A binder at this site on the anti-sigma factor antagonist from Actinoplanes has to satisfy two kinds of chemistry at once. A β-strand offers backbone groups that need hydrogen-bond partners, while the helix beside it mixes greasy side chains with charged ones that are costly to bury. Every structure and binding outcome described here was computed, and none was measured.

Target sequence: MTTAPQWSAHVTEEGDTNTVALTGELDLLVADELTQLLITRLDRPGTVRVIADLTAVTFLDSAALGSLIVAYRHAQETGERFTLANPTRPVRRILDISGVYDILTDAA

Starting nanobody: QVQLVESGGGPVEAGGSLRLSCAASGRTSVILQMAWFRQAPGKEREFLSVLYLSSGRTSIADSVKGRFTMSRDPAKITVYLQMNGLKPEDTAVYYCAATDWVRSYNGYTTEDFDDWGQGTQVTVSS

Structure prediction before any mutation:
């Protein structure tokens, strides 16, 4: 029987878009692996866009937010798009308080 | 569809070493974790080690820590299990497994992996 993990991620490739579905609590313990995962998807040949799907993310702290910002900056440097999708209410609040919601969701 | 092929098994004397290889082919771009398991006769498959392909980080089961090391070829989707100080208790079929998930656990089971090789036999004689 599988126990529930602290966090998980699943990648789906469709054409030039990679979607990374994130689940669980994203914090300092996750941050380094999350950064490497997102950068690796952005660096795949032929990738135009990476989407971090936050539908199942229940918690996000400043370290994990930093990972998302690193991915965003990497995408800008390489001419790709990195966006967040479907933040839950607690995660949306963190993005709003941190002032990065519009940038990371391309709402502007 | 991912195909996994293990190699490097065989007979070895106690105290000896073997290096197992697992080559992945097919739709390898989505593989995020690869692992080694083993199954001794009459027992369930036992988790040995996992490698996170994005970071290169590994974790190894306490039962083999200090004797077994997992690694990868940075140029292709191939992972290795270096087994030193082999004992008759290490006799088993060794399996490579892969998944397109990253899951952070303190221990893995067979249910965490989607694709499996056919296994390679390791036989340690005294």
């Amino acid at each position: 029987m599988t126990t529930a993990p602290q966090w998980s991620a699943h990648v789906t490739e469709e054409g030039d878009t990679n979607t990374v579905a994130l689940t669980g609590e994203l914090d300092l313990l996750v941050a380094d692996e999350l950064t490497q995962l997102l950068i690796t998807r952005l660096d795949r040949p032929g990738t135009v866009r990476v989407i971090a799907d936050l539908t199942a993310v229940t918690f996000l702290d400043s370290a994990a937010l930093g990972s998302l910002i690193v991915a965003y900056r990497h995408a800008q440097e390489t001419g790709e798009r990195f966006t967040l999708a479907n933040p839950t209410r607690p995660v949306r609040r963190i993005l709003d308080i941190s002032g990065v919601y519009d940038i990371l969701t391309d709402a502007a | 569809q991912v195909q996994l092929v293990e190699s490097g098994g065989g007979p070895v004397e106690a105290g000896g070493s073997l290096r197992l290889s697992c080559a992945a082919s097919g739709r390898t771009s989505v593989i995020l974790q690869m692992a080694w398991f083993r199954q001794a006769p009459g027992k369930e498959r036992e988790f040995l080690s996992v490698l996170y392909l994005s970071s290169g980080r590994t974790s190894i089961a306490d039962s083999v820590k200090g004797r077994f090391t997992m690694s990868r070829d940075p140029a292709k989707i191939t992972v290795y299990l270096q087994m030193n100080g082999l004992k008759p208790e290490d006799t088993a079929v060794y399996y490579c497994a892969a998944t397109d998930w990253v899951r952070s656990y303190n221990g893995y089971t067979t249910e965490d992996f989607d694709d499996w090789g056919q296994g390679t036999q390791v036989t340690v004689s005294s």

Residues are numbered sequentially along each chain, without an antibody numbering scheme. The target's strand runs from W7 to E13, and its helix presents E33, Q36, L37, T40 and R41. All mutations were in the nanobody, and each design was compared with its parent, the best design up to then.

## Design 1: V30T+V102F

V30 in CDR1 lay against target E13, while V102 in CDR3 touched target W7 and paired its backbone with A9. Predicted affinity rose, and this design became the parent. T30 now contacted target V11 and T12. F102 kept valine's contacts and also reached E33, although binder L32, Y52 and S54 lost some contact with the helix. The larger ring plausibly filled space between strand and helix, but the two mutations cannot be credited separately.

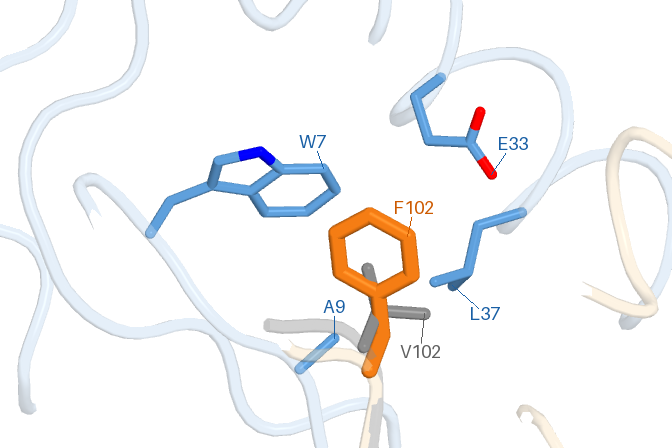
V102F beside target W7, A9, E33 and L37, with the old side chain in gray, the new one in orange and the target's residues in blue. Throughout, dashed lines are the polar contacts of just the one model drawn; the text counts only contacts that most of the models share.

## Design 2: D100N+S104A

In CDR3, D100 rested against target H10, hydrogen-bonded to it and paired its backbone with V11; S104 only grazed target P5 and W7. The design ranked level with the parent and was set aside. N100 kept just the backbone pairing, and A104 stayed peripheral, suggesting that the H10 bond contributed little.

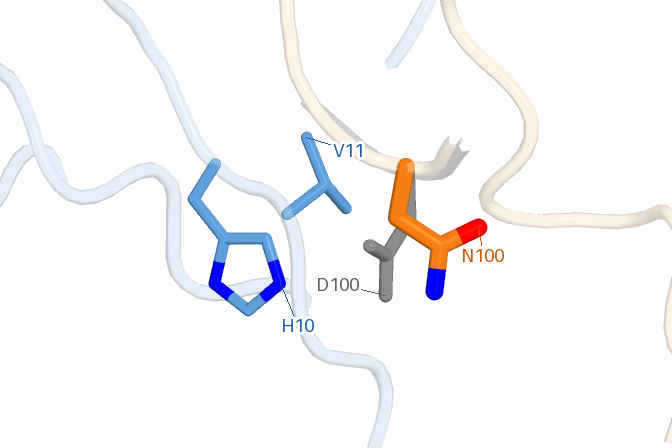
D100N with target H10 and V11.

## Design 3: L32I

L32 in CDR1 leaned on target V11. Its replacement left predicted affinity essentially unchanged, so leucine stayed. I32 touched target L37 as well as V11, but trading one similarly sized hydrocarbon for another probably buried little extra surface.

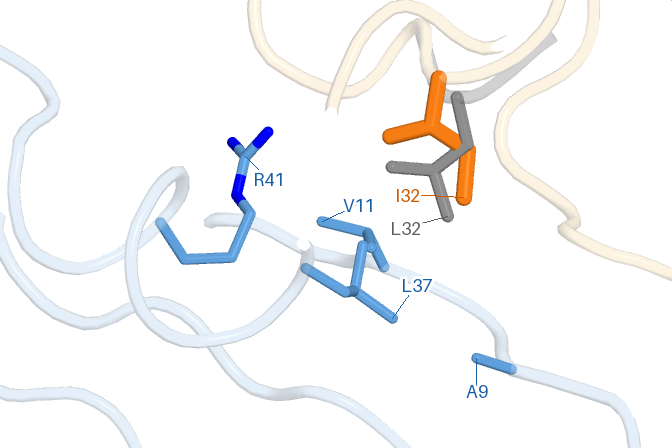
L32I among target A9, V11, L37 and R41.

## Design 4: S54D

S54 in CDR2 sat against L37 on the target helix. The mutant ranked about the same and was not kept. D54 retained that contact and hydrogen-bonded through its backbone to target Q36 and T40, while binder S55 lost its bond to target E33. These changes may have cancelled out.

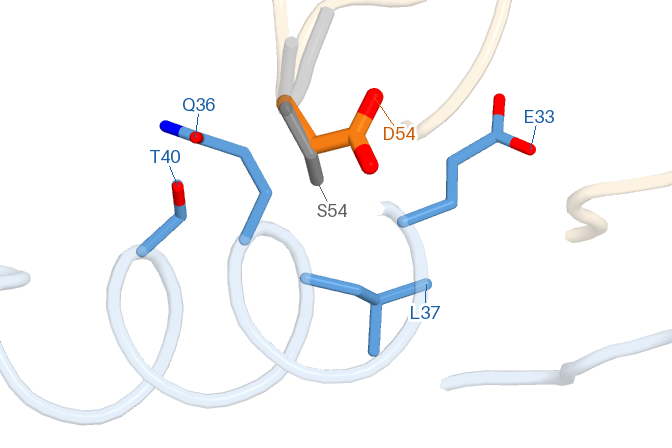
S54D near target E33, Q36, L37 and T40.

## Design 5: T30D+F102E

T30 contacted target V11 and T12, and F102 touched target W7 and E33 while pairing with A9. Predicted affinity fell sharply, and the pair was rejected. The complex could not be modelled with confidence, leaving no new contacts to read. A carboxylate at 102 could be repelled by target E33, though T30D may also have contributed.

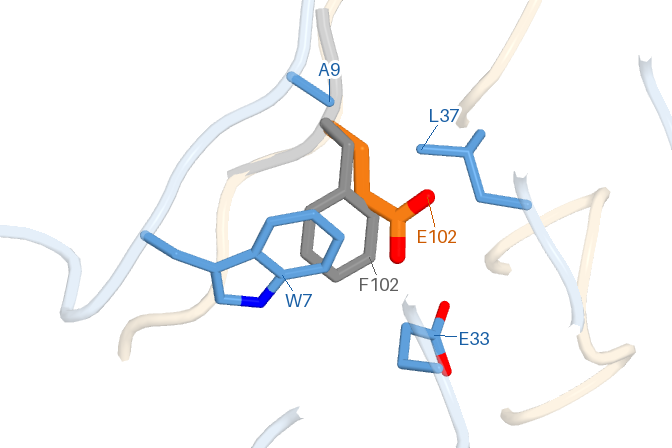
F102E with target W7, A9, E33 and L37.

## Design 6: S54H

The parent's S54 touched only target L37. Histidine was predicted to strengthen binding, making this the new parent. H54 lay along target E33, Q36, L37 and T40, with a side-chain hydrogen bond to E33 and a backbone one to T40. Binder S55 lost its E33 bond, while R103 and S104 gained contacts around target P5 to W7. Unlike serine or aspartate, the imidazole ring offers both a flat face and an NH donor, which probably suits this partly greasy, partly acidic stretch.

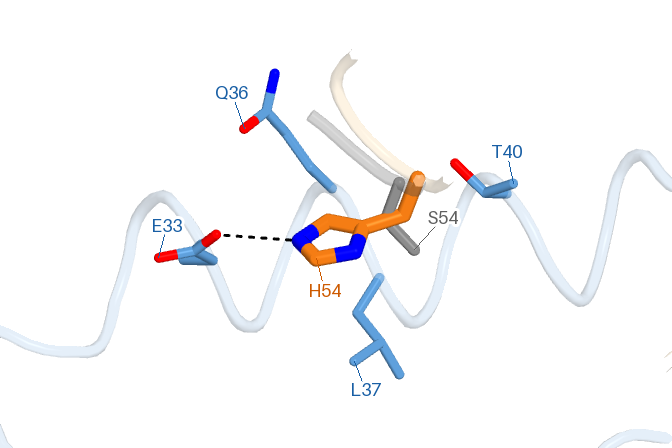
S54H beside target E33, Q36, L37 and T40.

## Design 7: L32I

With H54 in place, L32 still rested on target V11. The ranking hardly moved, and the parent stood. This time I32 exchanged V11 for target L37, and binder D100 regained its bond to target H10. Either aliphatic side chain seemed adequate here.

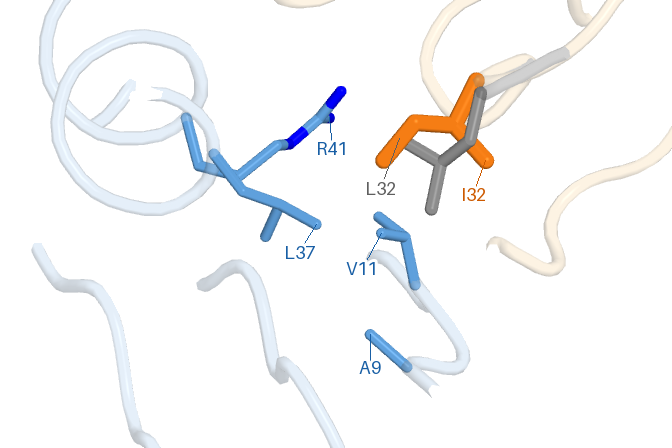
L32I in the H54 parent, with target A9, V11, L37 and R41.

## Design 8: D100N+F102D

D100 paired its backbone with target V11. F102 did likewise with A9, and in this parent it touched target L37 as well as W7 and E33. The double mutant ranked far worse and was dropped. No reliable binding arrangement emerged. Aspartate at 102 would remove the ring and put negative charge near target E33, a plausible cause that this pair alone could not establish.

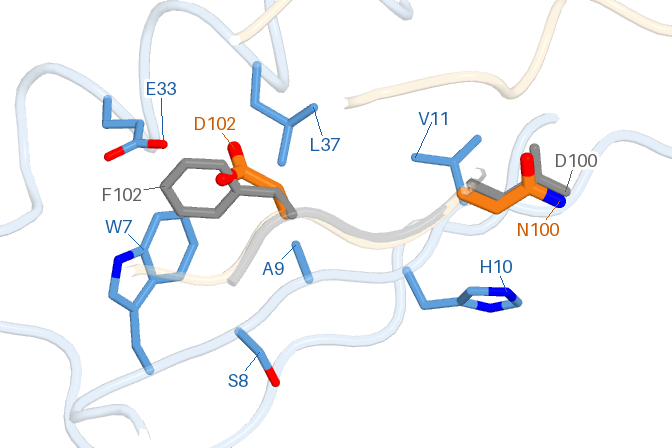
D100N+F102D with target W7, S8, A9, H10, V11, E33 and L37.

## Design 9: R57S+F102I

R57 in CDR2 formed a salt bridge with target E33, which F102 also touched, along with W7, A9 and L37. Together the mutations were predicted to weaken binding greatly, and neither was kept. S57 had no lasting target contact, and I102 kept all of phenylalanine's partners except E33. Binder L32 and Y52 gained helix contacts, while W101 and R103 lost contact with target S8 and P5. The missing salt bridge, the missing ring or both could have been responsible.

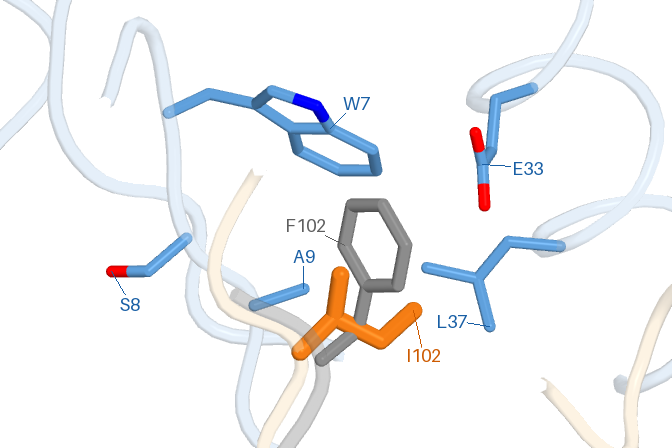
F102I with target W7, S8, A9, E33 and L37.

## Design 10: D100N

D100's only steady contact in the parent was its backbone pairing with target V11. Predicted affinity held steady, so aspartate remained. N100 kept the pairing, touched target H10, and added hydrogen bonds to H10 and the V11 backbone. Such bonds may merely replace bonds to water. Since D100N was harmless alone, F102D was the likely cause of the fall in design 8.

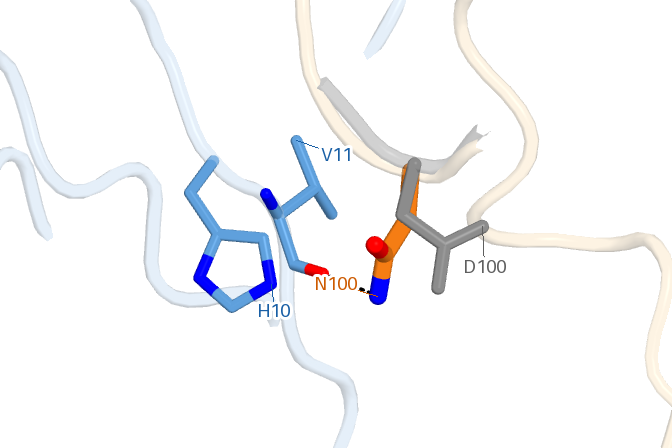
D100N as a single mutation, beside target H10 and V11.

## Design 11: F102N

F102 spanned target W7, E33 and L37, with its backbone bonded to A9. With asparagine the design ranked much worse and was discarded. N102 kept A9 and L37 and hydrogen-bonded to E33, but lost W7. Binder R103 and S104 also lost interactions around target P5 to W7. A new polar bond apparently could not replace the ring's nonpolar surface.

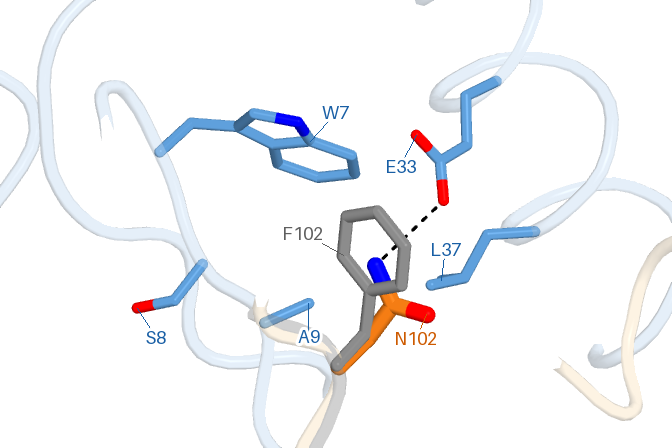
F102N among target W7, S8, A9, E33 and L37.

## Design 12: F102W

The same F102, set between W7 on the target strand and E33 and L37 on the helix, became tryptophan. Predicted affinity dropped steeply, so phenylalanine stayed. W102 retained target W7, E33 and the A9 pairing but lost L37, and binder W101 came away from target S8. The indole was perhaps too large to seat properly, so aromatic character alone seemed insufficient.

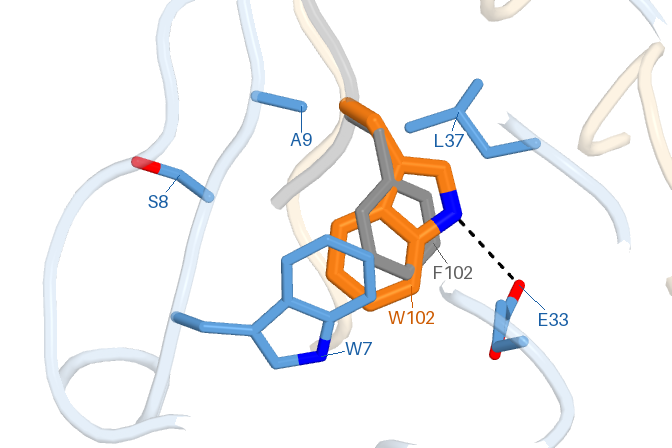
F102W with target W7, S8, A9, E33 and L37.

## Design 13: S29T

S29 in CDR1 hydrogen-bonded to target E13 and, through its backbone, to R41. Threonine made no real difference to the ranking and was not adopted. T29 preserved both bonds and added contact and a backbone bond with target R44. The retained hydroxyl probably did the same job, with little gained from the extra methyl.

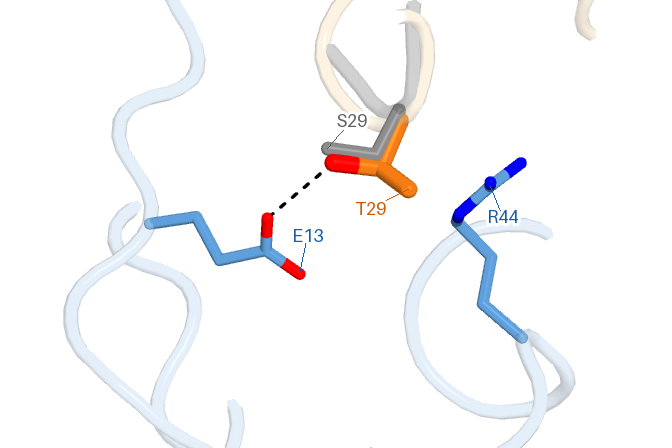
S29T with target E13 and R44.

## Design 14: S104Q

In this parent, S104 lay against target W7 and hydrogen-bonded to the backbone of Q6 and W7. The mutant ranked better and took over as parent. Yet Q104 only brushed target P5 and E33. Binder Y105 gained contact with target T2, while W101 and R103 lost S8 and P5. The loop may have settled differently, but the contacts do not explain the gain.

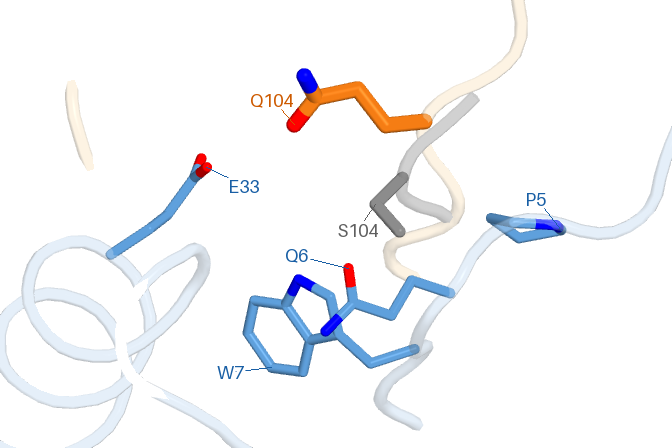
S104Q near target P5, Q6, W7 and E33.

## Design 15: T30N+L32M

T30 touched target V11 and T12, and L32 also touched V11. Binding was predicted to weaken markedly, so the parent was retained. Both new residues kept those contacts; N30 added a bond to the target E13 backbone, and M32 reached L37. Binder D100 and W101 also gained contacts with the strand. These additions do not account for the loss, and neither mutation was tested alone.

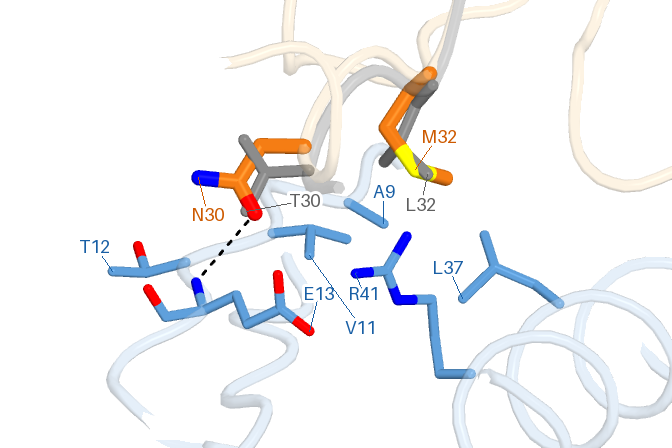
T30N+L32M with target A9, V11, T12, E13, L37 and R41.

## Design 16: F102A

F102 still touched target W7, E33 and L37 and paired with A9. Alanine ranked far below the parent and was rejected. A102 kept only the backbone pairing. Binder L32 and R103 picked up target L37 and S8, and Y105 lost T2. Removing the ring likely left a gap that its neighbours could not fill.

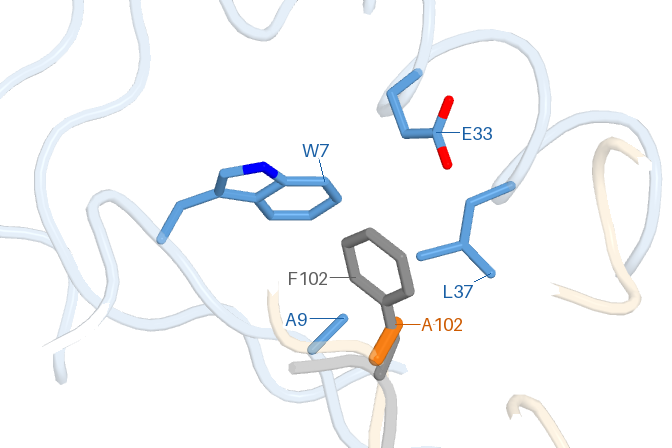
F102A with target W7, A9, E33 and L37.

The best overall was design 14, carrying V30T+S54H+V102F+S104Q. It ranked far better than the starting nanobody, and its interface was predicted with confidence.

Final sequence: QVQLVESGGGPVEAGGSLRLSCAASGRTSTILQMAWFRQAPGKEREFLSVLYLHSGRTSIADSVKGRFTMSRDPAKITVYLQMNGLKPEDTAVYYCAATDWFRQYNGYTTEDFDDWGQGTQVTVSS

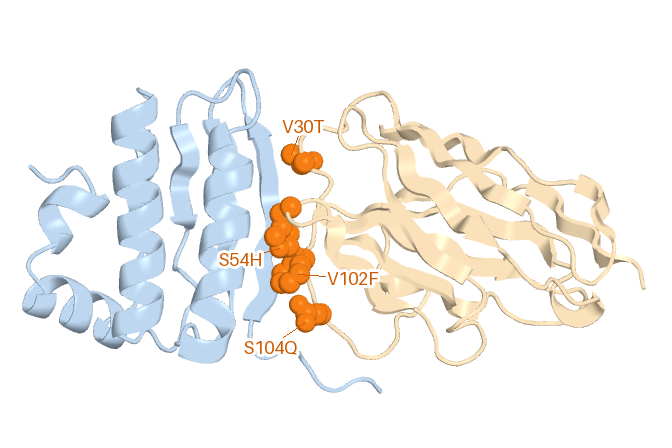
The final complex, with the target in pale blue, the binder in pale orange and the side chains that differ from the start as orange spheres.

For this target, the predictions favor a CDR3 whose backbone pairs with the strand at A9 and V11, with phenylalanine at binder position 102 spanning target W7, E33 and L37. Alanine, asparagine and tryptophan each did far worse there, as did the double mutants with an acid at 102. On the helix, they favor histidine at binder 54, covering the surface while hydrogen-bonding to target E33. Binder R57 is worth keeping for its salt bridge to E33, although its contribution was never isolated.

Elsewhere on the binder, the models accepted serine or threonine at 29, leucine or isoleucine at 32, and aspartate or asparagine at 100. They preferred glutamine to serine at 104, for unclear reasons. Threonine is the cautious choice at 30, since both double mutants that replaced it fell badly. Above all, the predictions argue against giving up the fit at 102 or the E33 partners in pursuit of extra hydrogen bonds, which often brought no computed gain.